# Shaping an antibody Fv against NirD

The target is NirD, the small subunit of nitrite reductase.

Target sequence: MWQKVATISEIEEGQAKPVDAGGKPVALFKVEGQFYALDNTCPHRGGPLGEGYLKGTEVTCPWHAWTFDVKTGACQGIPGVKQATFPVKIEGDDVLVDV

Starting Fv: VH: QVQLQQSGADLVRPGASVKLSCTASGFTVDDHTIHWVKQRPEQGLEWIGRIIQGFGQTKYAPKFQDKATLTADTSSNTAYLQLSSLTSEDTAVYYCGRIDDPFSWGQGTTLTVSS VL: DIVMTQSQKLMSTSVGDRVSITCKASQIIFSYGAWYQQKPGQSPKPLIYLTSKRHTGVPDRFTGSGSGTDFTLTINNVQSDDLADYFCLQLYKYPGTFGAGTKLELK

Predicted structure:
């Protein structure tokens, strides 16, 4: 189900931000003009990925330095660990995430 | 066994700076975030900031942005909290910690700022 | 900053009782509530993360519940070793913030 989580102006290039997708915490990222979304809760111990360090297409969890590709959810250096991803689309000025 | 050993109690004058240490064993400061927390009597716990040495990343709570400096030294496996321009408001117990399972806090360092 | 409010500053109980300590967040923090225990002269000891998950070594008589803004730590079959201060905290948005604590003492 598509949920409005932000307006385009609320997210700057290179920013990670925790957003509310219809009661689900989602981490929203803007990279090279495109938006990506991951489950906000790091699978390690629940660190909020939307408060993480975004560099390029990689977000680093603020608690334990686990790093995820924001496009695929793949965890760097830890095989078999993948964060859930969600589709993102733009309608007018609205950023929507399908959760 | 994951452990964090903090430096001993310190008594300093207002206006000075101090550097508190937190030495890790059972893990490396390169691979894990070290958090720092302040506790004053009657004020509870306040988050100061965090450091991930292997990623060269630090972040501070806004109220500590101009008060605290976090560093770490991989060769000694030690994280540091430097506090500058000390006042009586900096009198507190300071903890370093790792948010993990098992979660580890150091034993705390008591800092007293007095003339 | 997200304010975490523990309205109960002091609670009196007896060994064997069931006690519930409450905490309210100033805004939605989903399931990012956590609980710490602290005894005099000791560092804080984590109990619960992500609302209801126990840290390793925490007895199962400690349970966490809640969602959104309202969170509860429940201690079943209170033991004398459980007499301590209990703090909630949120781990949703930086900076993480703590409640002022609830002291649990014997009647």
């Amino acid at each position: 189900m598509w949920q409005k989580v932000a307006t385009i102006s609320e997210i700057e290039e290179g920013q990670a931000k925790p957003v509310d997708a219809g009661g689900k915490p989602v981490a929203l990222f803007k990279v090279e003009g495109q938006f990506y979304a991951l489950d906000n809760t790091c699978p390690h111990r629940g660190g909020p990925l939307g408060e993480g360090y975004l560099k390029g297409t990689e977000v680093t969890c603020p608690w334990h330095a686990w790093t995820f590709d924001v496009k695929t959810g793949a965890c760097q250096g830890i095989p078999g660990v993948k964060q859930a991803t969600f589709p993102v689309k733009i309608e007018g000025d609205d950023v929507l995430v399908d959760v | 066994q994951v452990q964090l050993q903090q430096s001993g109690a310190d008594l300093v004058r207002p206006g000075a700076s101090v550097k508190l240490s937190c030495t890790a064993s059972g893990f490396t400061v390169d691979d894990h975030t070290i958090h720092w927390v302040k506790q004053r009597p009657e004020q509870g716990l306040e988050w100061i900031g965090r450091i991930i040495q292997g990623f060269g990343q630090t972040k501070y709570a806004p109220k500590f942005q101009d008060k605290a400096t976090l560093t770490a030294d991989t060769s000694s496996n030690t994280a540091y909290l430097q506090l500058s321009s000390l006042t009586s408001e900096d009198t507190a117990v300071y903890y370093c910690g790792r948010i993990d399972d098992p979660f580890s806090w150091g034993q705390g360092t008591t800092l007293t700022v007095s003339s | 900053d997200i304010v975490m409010t523990q309205s109960q500053k002091l609670m009196s109980t007896s060994v064997g009782d069931r006690v519930s300590i409450t905490c309210k967040a100033s805004q939605i923090i989903f399931s990012y509530g956590a609980w710490y225990q602290q005894k005099p002269g000791q560092s804080p000891k984590p109990l619960i993360y992500l609302t209801s998950k126990r840290h390793t070594g925490v007895p199962d008589r400690f349970t966490g519940s809640g969602s959104g803004t309202d969170f509860t730590l429940t201690i079943n079959n209170v033991q004398s070793d459980d007499l301590a201060d209990y703090f909630c905290l949120q781990l949703y948005k930086y900076p993480g913030t703590f409640g002022a604590g609830t002291k649990l003492e014997l009647k």

All structures and outcomes here are model predictions, not experimental measurements.

## Step 1: H:100 and L:30

With D to Y at position H:100 and F to M at position L:30, the variant is predicted to bind far less strongly than the running best, the starting Fv. (H: and L: mark the binder's heavy and light chains, each numbered sequentially; target residues have no prefix.)

Beforehand, H:D100 in CDR-H3 rests against H64, and L:F30 in CDR-L1 covers D20, G23, K24 and P25. The variant cannot be placed reliably on the target. Tyrosine may crowd H64, or flexible methionine may be a poor substitute for a flat ring. Neither change is kept.

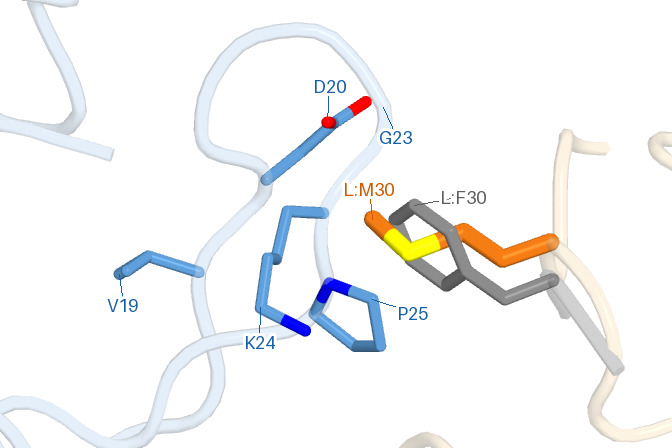
F to M at position L:30 near D20, G23, K24 and P25, with the old side chain gray, the new one orange and target residues blue. Dashes in these pictures mark polar contacts in a single prediction; a bond that most other predictions lack is treated as absent in the text.

## Step 2: H:99 and L:92

The variant with I to L at position H:99 and Y to F at position L:92 looks, in the model, like neither a better nor a worse binder than the running best.

H:I99 in CDR-H3 packs against W63, whereas leucine, branched differently, only grazes it. In CDR-L3, L:F92 meets P18 as the tyrosine does. The looser fit at W63 has no evident cost, and both changes are set aside.

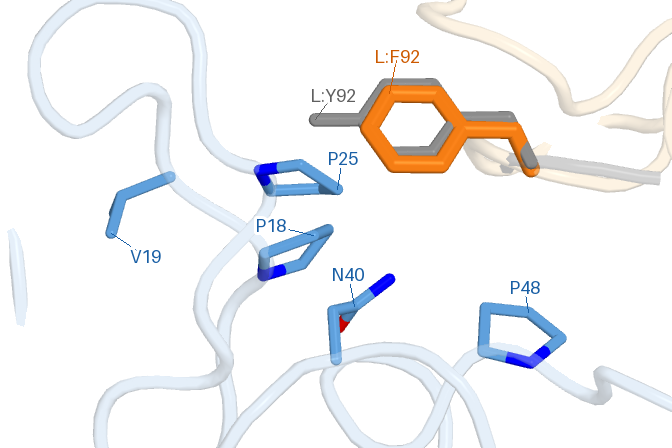
Y to F at position L:92, with P18, V19 and P25.

## Step 3: L:92

The predicted affinity conferred by Y to F at position L:92 alone roughly equals that of the running best.

Either ring lies against P18. Aromatic faces pair well with proline, so the ring probably does the work and the hydroxyl adds little. Tyrosine stays.

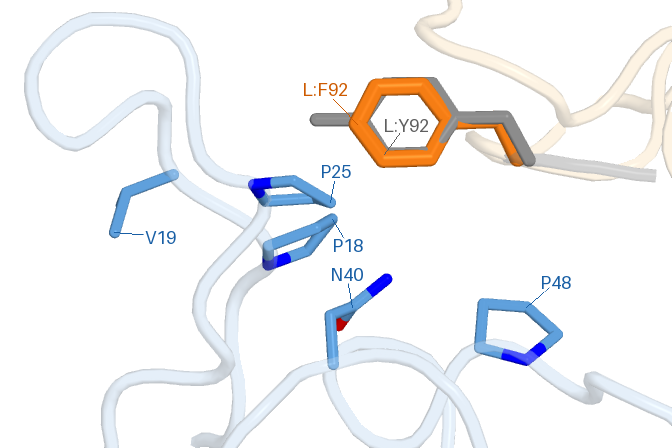
Y to F at position L:92, with P18, N40 and P48.

## Step 4: H:52

With I to Y at position H:52, modelled recognition of the target is about equal to that of the running best.

Both side chains at this CDR-H2 position pack against Y53. Elsewhere, H:F55 reaches the target's K55 and L:Y49 hydrogen-bonds to R45. The site appears to have room for a ring, but the added contacts bring no clear benefit, so isoleucine remains.

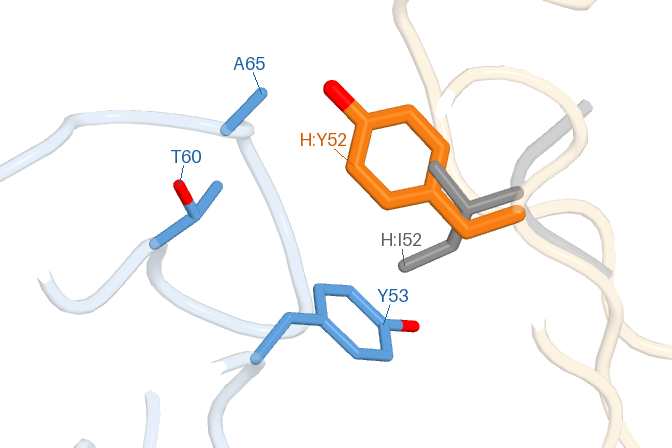
I to Y at position H:52 near Y53, T60 and A65, with the old binder overlaid on the new pose.

## Step 5: L:30 and L:94

Two changes are made: F to L at position L:30 and Y to R at position L:94. The predicted outcome for binding is a steep decline.

The variant gives up the ring over D20, G23, K24 and P25, along with a CDR-L3 tyrosine that just brushes E51. Arginine might seem suited to that glutamate, yet no dependable binding arrangement emerges. As in step 1, losing L:F30 is a suspect, though the accompanying change could be responsible each time. Both changes are dropped.

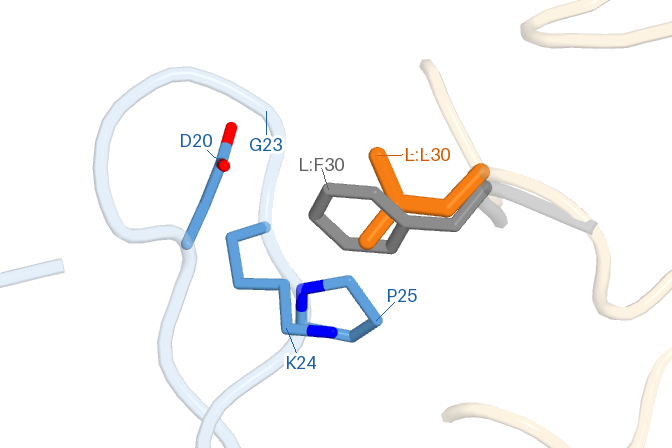
F to L at position L:30, with D20, G23, K24 and P25.

## Step 6: H:32

It seems from the model that the variant with H to Y at position H:32 binds about as strongly as the running best.

The CDR-H1 histidine has no persistent target contact, while tyrosine reaches H64. Meanwhile, H:D101 loses its salt bridge to R45. The gain and loss may offset each other, and histidine stays.

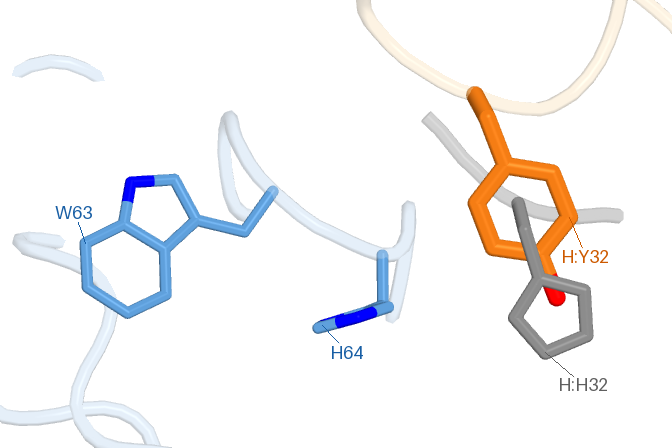
H to Y at position H:32, with W63 and H64.

## Step 7: H:100 and L:91

The variant with D to T at position H:100 and L to Y at position L:91 looks no better or worse than the running best in predicted binding.

Where aspartate rests on H64, threonine hydrogen-bonds to it and packs against W63. In CDR-L3, L:Y91 retains leucine's contact with W63 and extends to P48. The negative charge at H:100 appears dispensable in this pairing, but neither change is adopted.

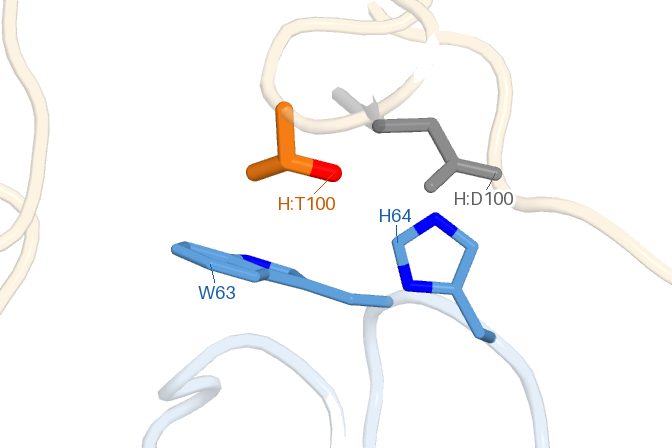
D to T at position H:100 beside W63 and H64, with the old binder overlaid on the new pose.

## Step 8: H:50

The computed affinity conferred by R to E at position H:50 about matches that of the running best.

This CDR-H2 arginine packs against Y53 and hydrogen-bonds to both Y53 and the E51 backbone. Glutamate keeps only a hydrogen bond to Y53, while H:K59 takes over at the E51 backbone. That substitution by a neighbor may explain why reversing the charge matters so little. Arginine is retained.

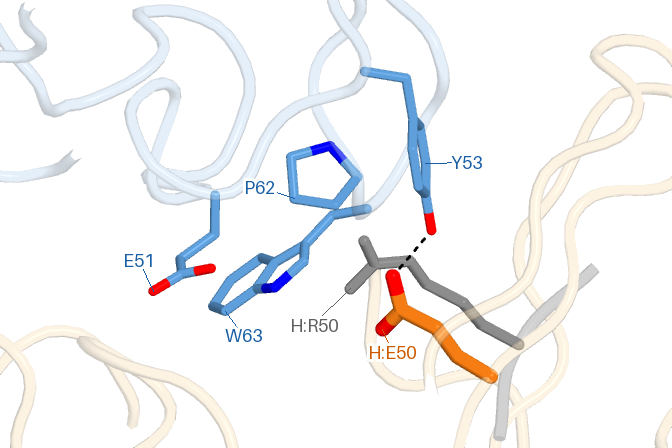
R to E at position H:50, with E51, Y53 and P62.

## Step 9: H:99

In the variant with I to S at position H:99, predicted recognition is on a par with the running best.

Serine still touches W63, as isoleucine does, and adds a hydrogen bond to its backbone. This polar contact may make up for the smaller nonpolar surface. Together with step 2, it suggests a permissive position. Isoleucine stays.

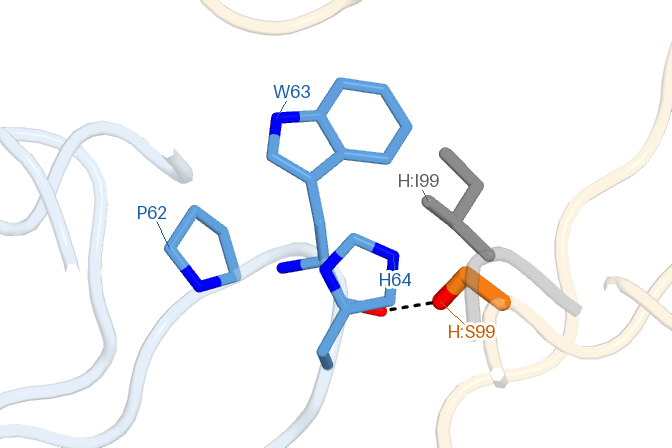
I to S at position H:99 beside P62, W63 and H64, with the old binder overlaid on the new pose.

## Step 10: H:100 and L:32

The binder receives D to S at position H:100 and Y to F at position L:32. The predicted outcome for binding is a decline.

Serine preserves the contact with H64. In CDR-L1, L:Y32 packs on P25 and hydrogen-bonds to N40 and T41, including the T41 backbone. Phenylalanine lies against P25, N40, T41 and P48 but cannot make those bonds, and a hydrogen bond appears elsewhere between L:Y49 and R45. Covering polar groups without offering a partner plausibly costs binding, although the serine's share is unknown. Neither change is kept.

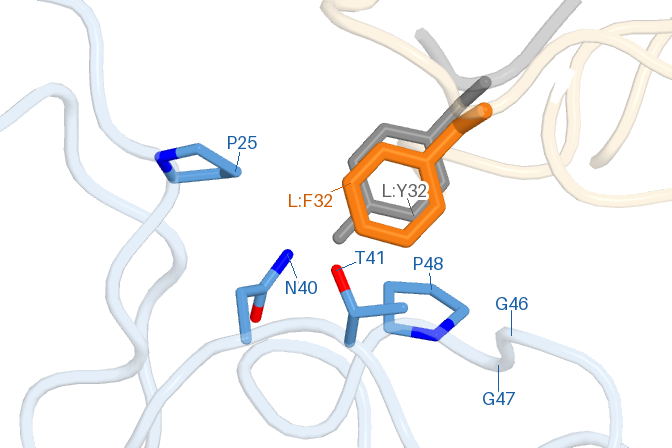
Y to F at position L:32, with P25, N40, T41 and P48.

## Step 11: L:91

The variant with L to N at position L:91 is expected to bind about as strongly as the running best.

Asparagine is close to leucine in size and also sits against W63. With tyrosine tolerated in step 7, this contact seems not to demand a particular chemistry. Leucine remains.

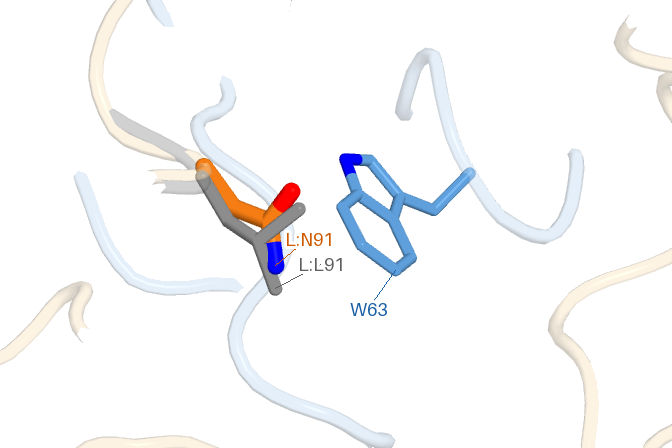
L to N at position L:91, with W63.

## Step 12: L:32

The variant with Y to W at position L:32 looks, in the prediction, like a far better binder than the running best.

Tyrosine's hydrogen bonds to N40 and T41 disappear. Tryptophan instead spreads across P25, N40, T41, P48 and W63 and hydrogen-bonds to the G46 backbone. L:Y94 also settles against E51. The indole probably succeeds by combining a broad surface with an NH donor, which phenylalanine lacks. This variant becomes the running best.

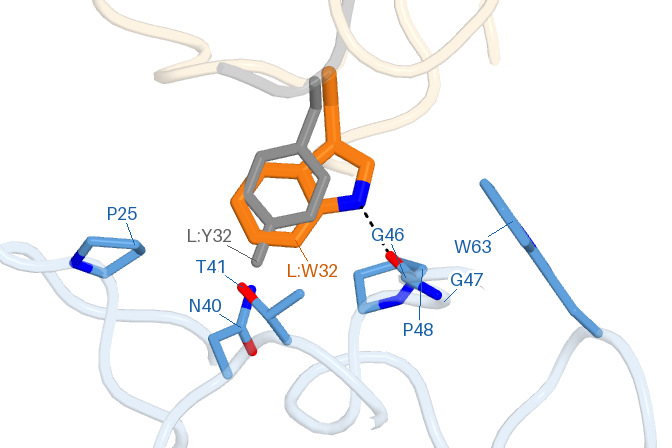
Y to W at position L:32, with P25, N40, T41, G46, P48 and W63.

## Step 13: L:92

The predicted affinity conferred by Y to N at position L:92 falls far below that of the running best, which now carries L:W32.

The contact with P18 vanishes, and asparagine engages W63 and the G46 backbone instead. H:T33 gains packing and hydrogen bonds at W63, but H:R50 loses its packing on Y53 and its bond to the E51 backbone, and L:W32 leaves T41. Since phenylalanine is tolerated in step 3, a ring on P18 likely helps hold the whole interface in register. Tyrosine stays.

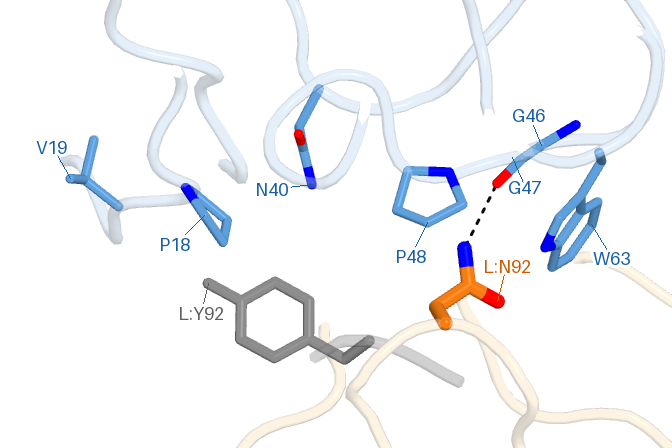
Y to N at position L:92, with P18, G46 and W63.

## Step 14: L:91 and L:92

With L to F at position L:91 and Y to R at position L:92, modelled recognition is far poorer than in the running best.

The original residues meet W63 and P18, respectively; the variant has no trustworthy placement. Losing the L:92 ring is the likelier cause, given step 13, although a bulkier L:91 might also fit badly now that L:W32 reaches W63. Both changes are discarded.

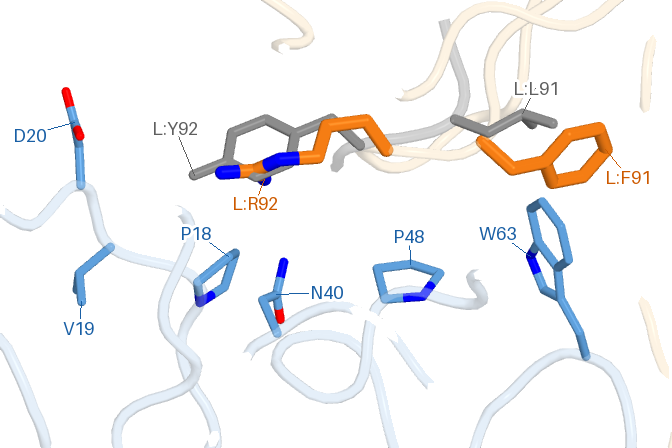
L to F at position L:91 and Y to R at position L:92, with P18, P48 and W63.

## Step 15: H:29 and L:51

The changes are V to I at position H:29 and T to A at position L:51. The predicted outcome for binding is essentially no change.

These positions lie in CDR-H1 and CDR-L2, yet neither holds a lasting contact with the target before or after. Modest changes there presumably have little to act on, and neither is adopted.

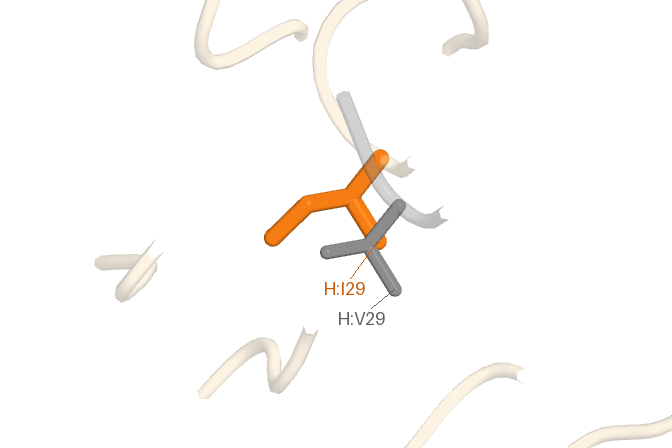
V to I at position H:29, with no target residue near enough to draw.

## Step 16: H:50

It seems that the variant with R to W at position H:50 binds, as modelled, about as strongly as the running best.

Tryptophan trades arginine's contacts with E51 and Y53 for packing on P62. H:T33 also packs on P62, H:I52 leaves Y53, and H:K59 again picks up the E51 backbone. As in step 8, this region appears able to exchange one set of contacts for another. Arginine remains.

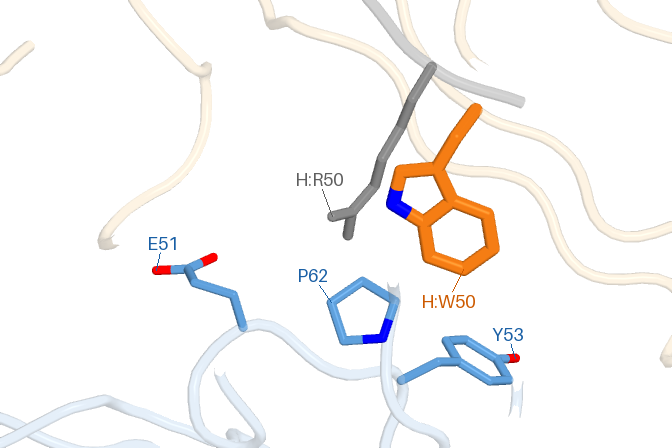
R to W at position H:50, with E51, Y53 and P62.

## Step 17: H:100 and L:94

The variant with D to G at position H:100 and Y to F at position L:94 looks like a better binder than the running best in the prediction.

In the running best, H:D100 packs against and hydrogen-bonds to H64; glycine only skims W63 and H64. L:Y94 packs on E51 and P62, whereas L:F94 hydrogen-bonds to E51 through its own backbone. These contacts do not readily explain the gain. Glycine may let CDR-H3 settle more comfortably, but neither change can be credited separately. Both are carried forward.

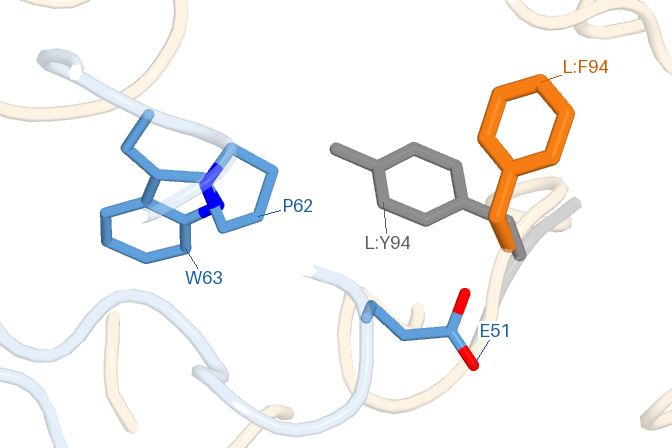
Y to F at position L:94, with E51, P62 and W63.

## The resulting design

The best design overall carries L:W32, H:G100 and L:F94. It is predicted to bind far better than the starting Fv, and its interface is modelled with confidence.

Final Fv: VH: QVQLQQSGADLVRPGASVKLSCTASGFTVDDHTIHWVKQRPEQGLEWIGRIIQGFGQTKYAPKFQDKATLTADTSSNTAYLQLSSLTSEDTAVYYCGRIGDPFSWGQGTTLTVSS VL: DIVMTQSQKLMSTSVGDRVSITCKASQIIFSWGAWYQQKPGQSPKPLIYLTSKRHTGVPDRFTGSGSGTDFTLTINNVQSDDLADYFCLQLYKFPGTFGAGTKLELK

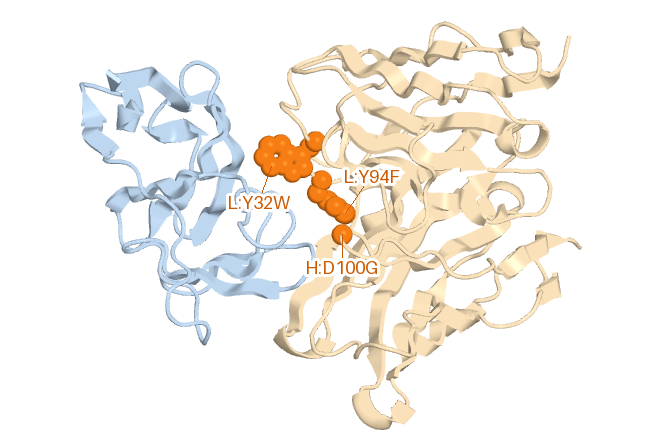
The whole final complex, with the target pale blue, the binder pale orange and side chains that differ from the start as orange spheres.

## What NirD wants from a binder

The predictions favor light-chain aromatics above all. L:32 does best with tryptophan, spanning P25, N40, T41, P48 and W63 while bonding to the G46 backbone. L:92 calls for a ring against P18, with or without a hydroxyl. L:F30, over D20 and G23 to P25, is worth preserving, though it is never changed alone.

The heavy chain supplies supporting contacts in the final model. H:T33 bonds to the P62 backbone, H:H32 meets H64, H:F55 covers T60 and A65, and H:Q57 rests on Y53. Salt bridges join H:D101 to R45 and H:K59 to E51. Glycine at H:100 and phenylalanine at L:94 are favored as a pair, while H:50, H:52, H:99 and L:91 accept varied side chains without a clear predicted gain.

The predictions argue most directly against trading the L:92 ring for a small polar side chain. On the weaker evidence of paired changes, they also discourage arginine at L:92 or L:94, nonaromatic residues at L:30, phenylalanine at L:32 and tyrosine at H:100.